# Mutating a nanobody against a Pseudomonas CdiI domain protein

The target was a CdiI immunity protein domain-containing protein from Pseudomonas. Its site was a helical surface that mixed aromatic and aliphatic side chains with several acidic ones.

Target sequence: MLMHPYLNVSYNPSLGHFLGGFDIYDREESLGVELSEYDPECPSDREFLISRFIVKRFAALSYRHKFVLFLVLEEALDSDSSIFSEILEHDPMSPSSLPPGWDEMENPRAFFEDVYLKLSEAWVDDLYKASREDFSTW

Starting binder, a 117-residue nanobody (VHH): EVQLVESGGGLVQPGGSLTLSCAASGFKLSSYPTAWYRQAPGKKRELVAYINPEGRAVYMKSVKGRFTISRDNAKNSVYLQMNSLRAEDTAVYYCAAARRLFGPAYWGQGTLVTVSS

A model of the two together, with the target as the first chain:
Amino acid sequence: MLMHPYLNVSYNPSLGHFLGGFDIYDREESLGVELSEYDPECPSDREFLISRFIVKRFAALSYRHKFVLFLVLEEALDSDSSIFSEILEHDPMSPSSLPPGWDEMENPRAFFEDVYLKLSEAWVDDLYKASREDFSTW
Amino acid sequence: EVQLVESGGGLVQPGGSLTLSCAASGFKLSSYPTAWYRQAPGKKRELVAYINPEGRAVYMKSVKGRFTISRDNAKNSVYLQMNSLRAEDTAVYYCAAARRLFGPAYWGQGTLVTVSS
Repeated sequence: MLMHPYLNVSYNPSLGHFLGGFDIYDREESLGVELSEYDPECPSDREFLISRFIVKRFAALSYRHKFVLFLVLEEALDSDSSIFSEILEHDPMSPSSLPPGWDEMENPRAFFEDVYLKLSEAWVDDLYKASREDFSTW
Repeated sequence: EVQLVESGGGLVQPGGSLTLSCAASGFKLSSYPTAWYRQAPGKKRELVAYINPEGRAVYMKSVKGRFTISRDNAKNSVYLQMNSLRAEDTAVYYCAAARRLFGPAYWGQGTLVTVSS
């Protein structure tokens, strides 16, 4: 059983895990101000956002954790596009929030396709190493 | 019928170059991420490079800077340009077409590359 790297529970990431670095709840005047400088629909800003707040954030994950997280994204990209706009919607019952305007992204699937491409490149050696193993032994 | 056919393999000296081709029939290769894999004698098959439908290429670090993957949609084909070849590049090279890196794939039968003096 693959364990969460910081908690005494099984590792079961979701699509929302890719957005955790953009959660500005209780950090509106710090992280929120920083993120307000970037447009996630602009290709160059998107590249920076993914590199700093996704690739760097998960850099310390083991190759097995990277693989499990990557497969969540692979499965999501094979499903209906509505899940990408839904994951960006504000939930007033949640103690988390994304930067203003992220719920109005015209093509949220394109953001996650760019995450997929960046991670497939940055993690290719780690992902391939994990893919050759028998997952039942984890 | 769906088919992938690799060609361009052969004997080459160290430091030399080869171009491999992968031609698809029965489907449009432009709709599929396409990869090259290789299998050396006594070893497991390994990913070499892949190219997505939009033309972005990804390389394993063992070949990055020496190999180039490319696509020609008009010929329904994908190519692997291999430069600065080394003895450890000796393998049967396979073309594969798959929607996602770890999803089901169509496979070719392979083409042999031998790097030897």

Numbering is sequential along each chain, not by an antibody scheme, and all mutations were in the binder. Every structure and outcome was computed, and none was confirmed by experiment.

At the start, the binder's CDR3 placed F102 against target F67, F70, L71, E74, L127 and S131, while R100 formed salt bridges with target D78 and E113. CDR2 lay along target L117, S120, E121 and V124, and the framework met target D125 and Y128.

## 1. R99I+F102Y

Predicted binding was much weaker with R99I+F102Y than in the starting design. R99 had only grazed target D78, whereas F102 had occupied a largely hydrophobic patch, where an added hydroxyl may have been costly to bury. No reliable pose emerged, and neither mutation could be blamed alone.

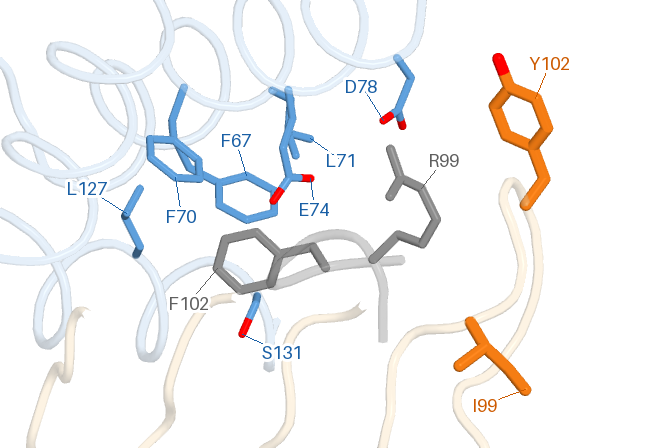
R99I+F102Y laid onto the earlier pose near target F67, F70, D78 and L127, with old side chains gray, new ones orange and target residues blue. The close-ups each come from a single predicted structure, whose polar contacts are dashed; a bond that most other predictions lack is treated as absent in the text.

## 2. K28S+R56K

K28S+R56K outperformed the start in silico and became the best design so far. Position 28 in CDR1 made no lasting contact before or after. In CDR2, R56 had rested on target L117, and lysine kept the positive charge without holding that contact. The contacts did not explain the gain.

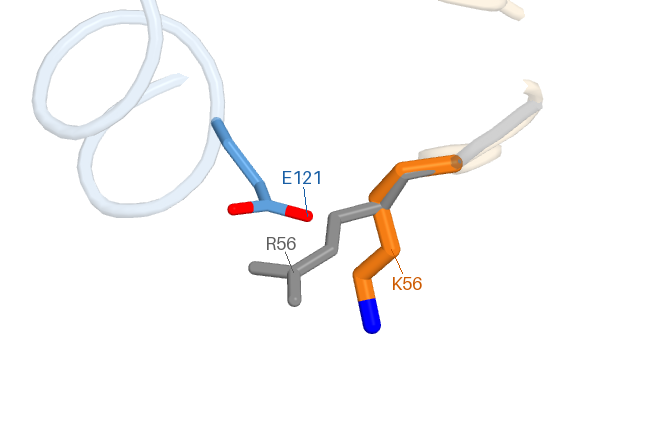
R56K near target E121, with the old binder laid onto the new pose.

## 3. K56N+R100H+L101Y+F102M

The predicted effect of K56N+R100H+L101Y+F102M was strongly negative, and the binder could not be placed with confidence. R100 had paired with target D78 and E113, while L101 and F102 had both touched target F70. Removing positive charge near an acidic surface while reshaping the loop's hydrophobic residues probably undermined the fit.

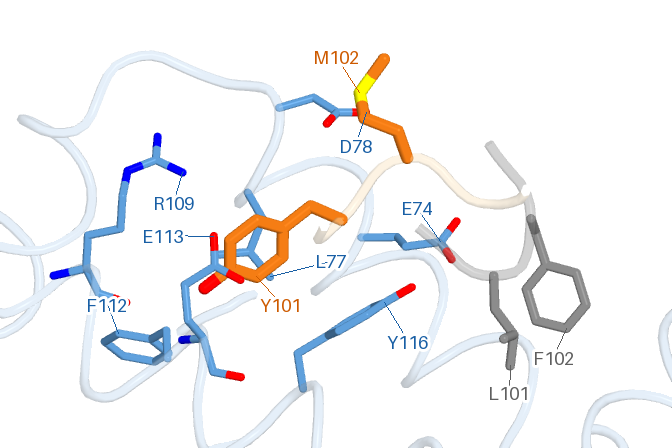
L101Y and F102M laid onto the earlier pose, with target E74, L77, D78 and Y116.

## 4. E54A+A57G

E54A+A57G was predicted to strengthen binding and was carried forward. Neither CDR2 position had a steady target contact in either form, but binder Y50 gained a hydrogen bond to the backbone of target S120. Losing a carboxylate may have eased repulsion from the acidic target, or glycine may have let the loop adjust.

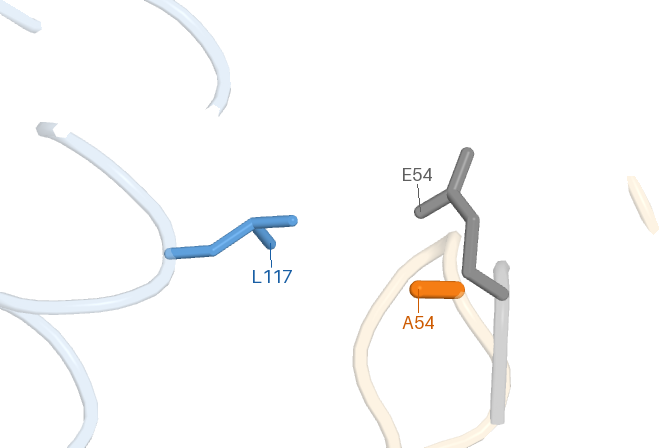
E54A near target L117, with the old binder laid onto the new pose.

## 5. N52H+L101M

Predicted binding was stronger with N52H+L101M, which became the best design so far. N52 had scarcely reached target L117, whereas H52 lay against Y116 and L117 and hydrogen-bonded to S120, consistent with a ring that offers both a flat face and polar nitrogens. The flexible M101 side chain contacted target F70 and S120, and its backbone kept the hydrogen bond to E74 but not that to Y116.

Elsewhere, binder K56, V58 and F102 gained contacts with target L117, S120 and Y128, respectively. Binder Y50 lost its bonds to target S120, and binder E46 its packing against target Y128. The two mutations' contributions could not be separated.

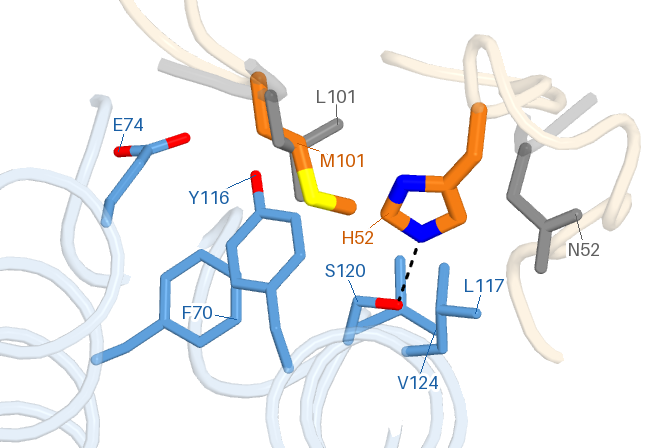
N52H+L101M beside target F70, E74, Y116, L117 and S120.

## 6. R100Y+F102M

R100Y+F102M underperformed the best design so far by a wide margin in silico and gave no dependable pose. Tyrosine could not replace the salt bridge from R100 to target D78, and methionine lacked the ring that F102 had set against target L127, Y128 and S131. Either loss could have been responsible.

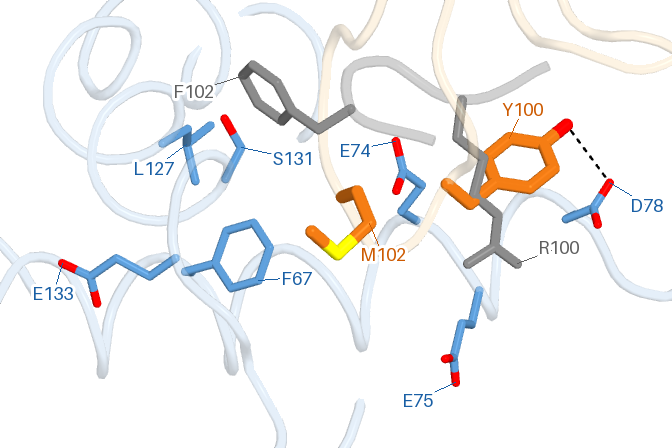
R100Y+F102M with target E74, E75, D78, L127 and S131.

## 7. H52M+R100K+M101I+F102M

H52M+R100K+M101I+F102M was predicted to weaken binding greatly, leaving the pose uncertain. All four original residues had contacted the target. Although lysine preserved the charge at 100, methionine was a poor substitute for the H52 hydrogen bond to target S120, and β-branched isoleucine may have fitted less well than M101 against target F70.

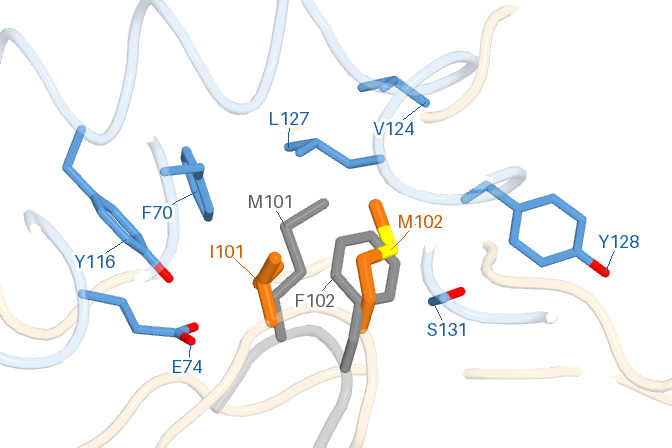
M101I and F102M with target F70, E74, L127 and Y128.

## 8. P53T+A54V

With P53T+A54V, predicted binding was far weaker. Neither CDR2 position held a contact before or after, yet the pose shifted. Binder K61 no longer packed against target D125, nor binder M101 against target S120, while R100 gained packing with target D78. An indirect effect of two β-branched residues on loop shape was plausible.

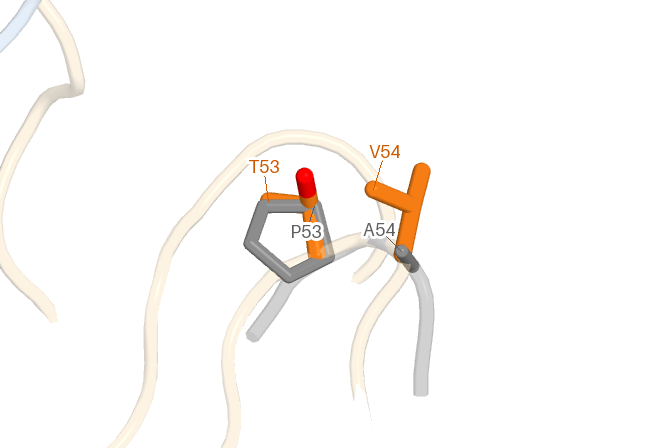
P53T+A54V with the old binder laid onto the new pose and no target residue close enough to draw.

## 9. K56E+Y59F+R99Y+F102L

K56E+Y59F+R99Y+F102L had a large negative predicted effect, and no trustworthy pose was found. K56 had formed a salt bridge with target E121, so glutamate probably introduced repulsion. Leucine also removed the aromatic ring beside target L127 and Y128. Binder Y59 and R99 had made only marginal contacts.

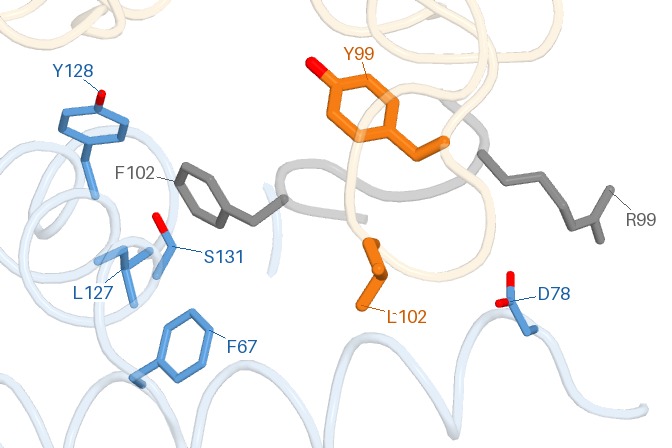
R99Y and F102L laid onto the earlier pose near target D78, L127, Y128 and S131.

## 10. L29I+H52F+P53R+R100K

In silico, L29I+H52F+P53R+R100K underperformed heavily. F52 lay against target Y116, L117 and S120 but could not make histidine's hydrogen bond. K100 formed a salt bridge with target E75 in place of arginine's with D78, and positions 29 and 53 stayed out of steady contact. The altered polar interactions were a possible cause.

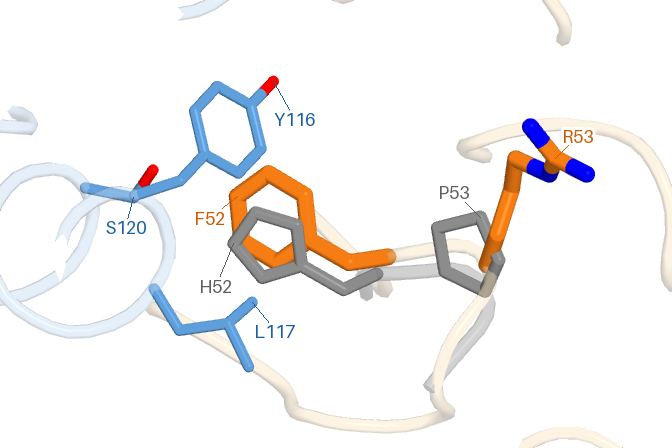
H52F and P53R with target Y116, L117 and S120.

## 11. V58Y+R99N+R100Q+M101D

Predicted binding was much weaker for V58Y+R99N+R100Q+M101D, whose pose remained unresolved. CDR3 lost two arginines and gained a carboxylate near target E74 and D78, probably an electrostatic mismatch. Tyrosine may also have been too bulky where V58 had fitted against target S120, E121 and V124.

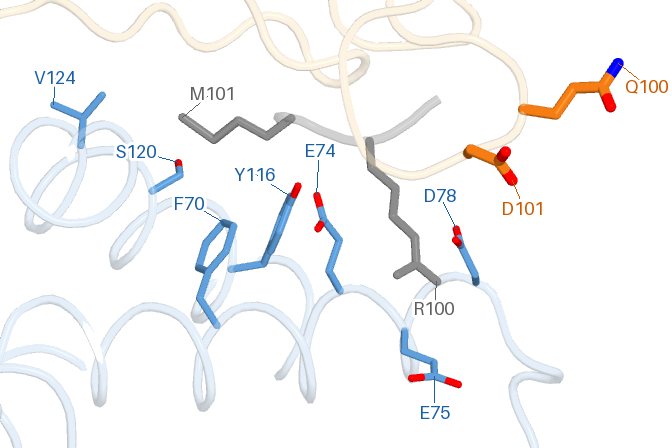
R100Q and M101D laid onto the earlier pose near target F70, E74, E75 and D78.

## 12. Y50H+K56V+R100K+F102T

Y50H+K56V+R100K+F102T was predicted to weaken binding sharply and yielded no convincing pose. Y50 had only brushed target Y116, and lysine retained the charge at 100. Valine, however, could not pair with target E121 as K56 had, and the small, polar threonine was unlikely to cover target L127 and Y128 like F102.

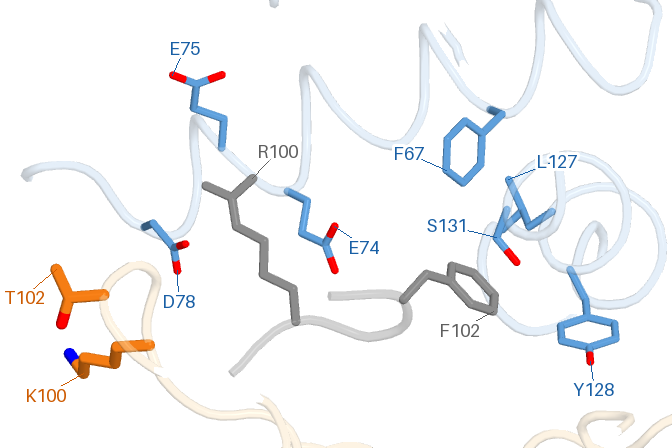
R100K and F102T laid onto the earlier pose near target E74, D78, L127 and Y128.

## 13. H52F+V58I+R100K+A105D

The predicted effect of H52F+V58I+R100K+A105D was strongly negative, although most contacts survived. I58 and K100 kept their predecessors' partners, and binder M101 gained target V124. However, F52 lacked the hydrogen bond to target S120, and binder K56 lost contact with target L117. These losses may have mattered, as may the negative charge of D105, which made no stable contact.

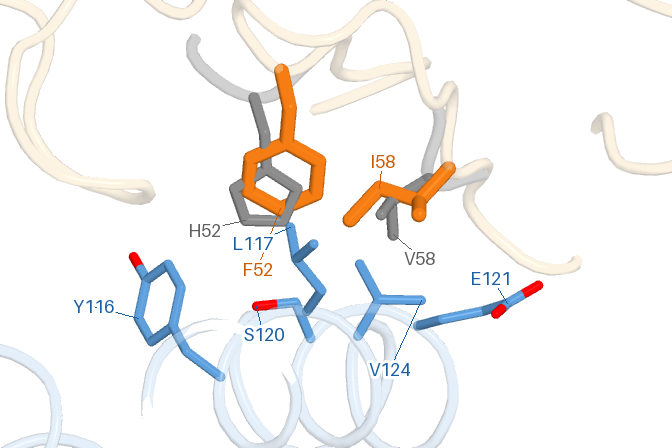
H52F and V58I beside target Y116, L117, S120, E121 and V124.

## 14. P33N+T34M+P53T+G103A

P33N+T34M+P53T+G103A outperformed the best design so far in silico, and all four mutations were retained. None of these positions, spread over the three CDRs, steadily touched the target before or after. The contacts offered no explanation, though the loops may have been better supported. P53T had also appeared in design 8, suggesting that the loss there came from A54V or from the combination.

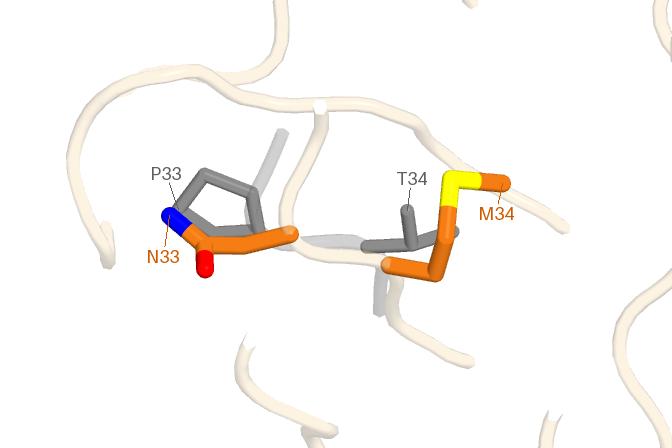
P33N and T34M, with no target residue close enough to draw.

## 15. K56Y+M101T

K56Y+M101T made predicted binding far weaker. Y56 still lay against target L117 and E121 but exchanged the salt bridge for a hydrogen bond, while binder K64 paired with E121. T101 hydrogen-bonded to target E74 and Y116 but gave up methionine's packing against F70 and S120. The new polar contacts apparently did not make up for what was lost.

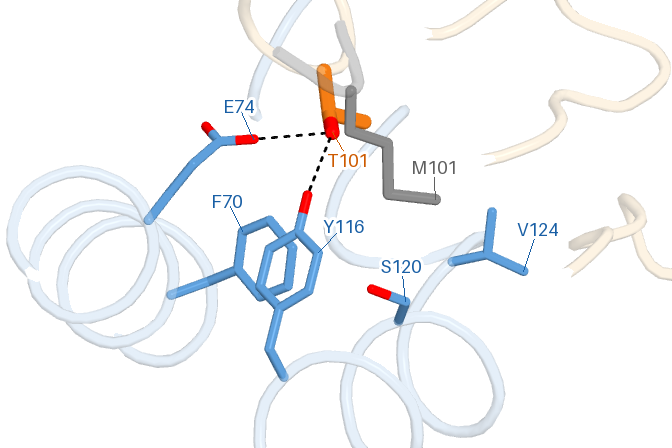
M101T with target F70, E74, Y116 and S120.

## 16. M101G+F102R

M101G+F102R underperformed in silico. G101 and R102 only skimmed target E74 and D78, respectively, where their predecessors had covered target F70, S120, L127, Y128 and S131. Binder R100 also lost its salt bridges to target E75 and D78 and settled against L77, near the like-charged R109. The two hydrophobic residues may therefore have helped to position their neighbor.

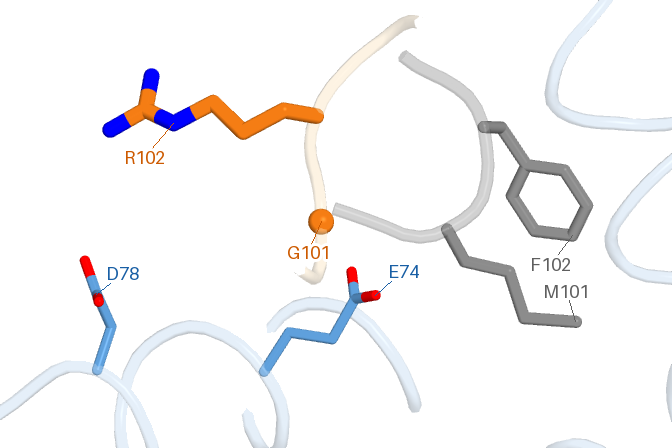
M101G+F102R near target E74 and D78, with the old binder laid onto the new pose.

## 17. H52F+M101R

H52F+M101R was predicted to weaken binding greatly. F52 again lacked the hydrogen bond to target S120, and binder V58 lost contact with that serine. R101 still touched target F70 but traded its backbone hydrogen bond to E74 for a salt bridge. Binder R100 lost its contacts with target E74 and E75, suggesting competition between the adjacent arginines. A new salt bridge from binder K64 to target E121 did not compensate.

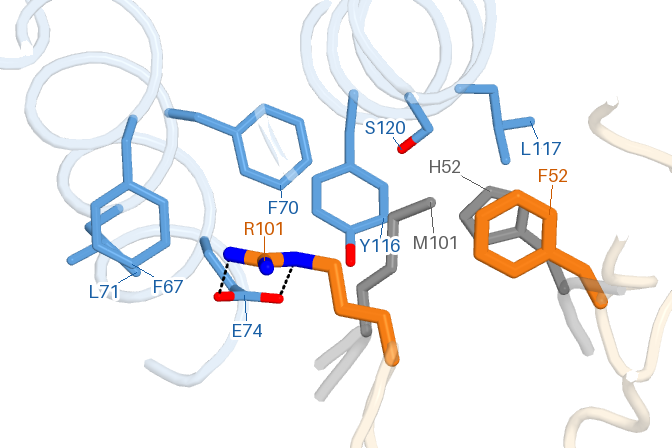
H52F+M101R with target F70, E74, Y116, L117 and S120.

## The best design and what the predictions favored

Design 14 was best overall, with a confidently modelled interface and much stronger predicted binding than the start. It carried K28S+P33N+T34M+N52H+P53T+E54A+R56K+A57G+L101M+G103A, accumulated in designs 2, 4, 5 and 14.

Final sequence: EVQLVESGGGLVQPGGSLTLSCAASGFSLSSYNMAWYRQAPGKKRELVAYIHTAGKGVYMKSVKGRFTISRDNAKNSVYLQMNSLRAEDTAVYYCAAARRMFAPAYWGQGTLVTVSS

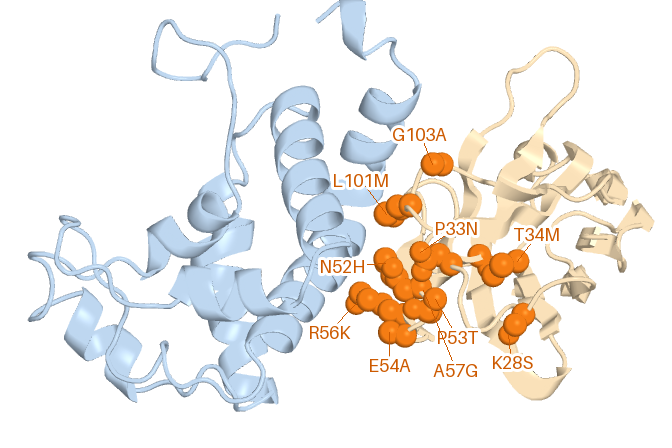
The final complex, with the target pale blue, the binder pale orange and side chains that differ from the start as orange spheres.

In CDR3, the predictions favored a positive charge followed by two hydrophobic side chains: R100 for target E75 and D78, a flexible M101 for target F70 and S120, and an aromatic F102 for target L127, Y128 and S131. In CDR2, they favored a hydrogen-bonding ring, H52, at target Y116, L117 and S120, a positive K56 at target E121, and a compact V58 beside target V124. Framework residues Y37, R45, L47, M60 and K61, never mutated, completed the interface around target D125 and Y128. Predicted gains also came from loop positions outside the interface.

The predictions disfavored every design that replaced R100, even with lysine, or F102, even with tyrosine. They likewise went against designs with phenylalanine or methionine at 52, no positive charge at 56, or a small, β-branched, aromatic or charged residue at 101. Because mutations always came in groups, each single-position preference remained an inference.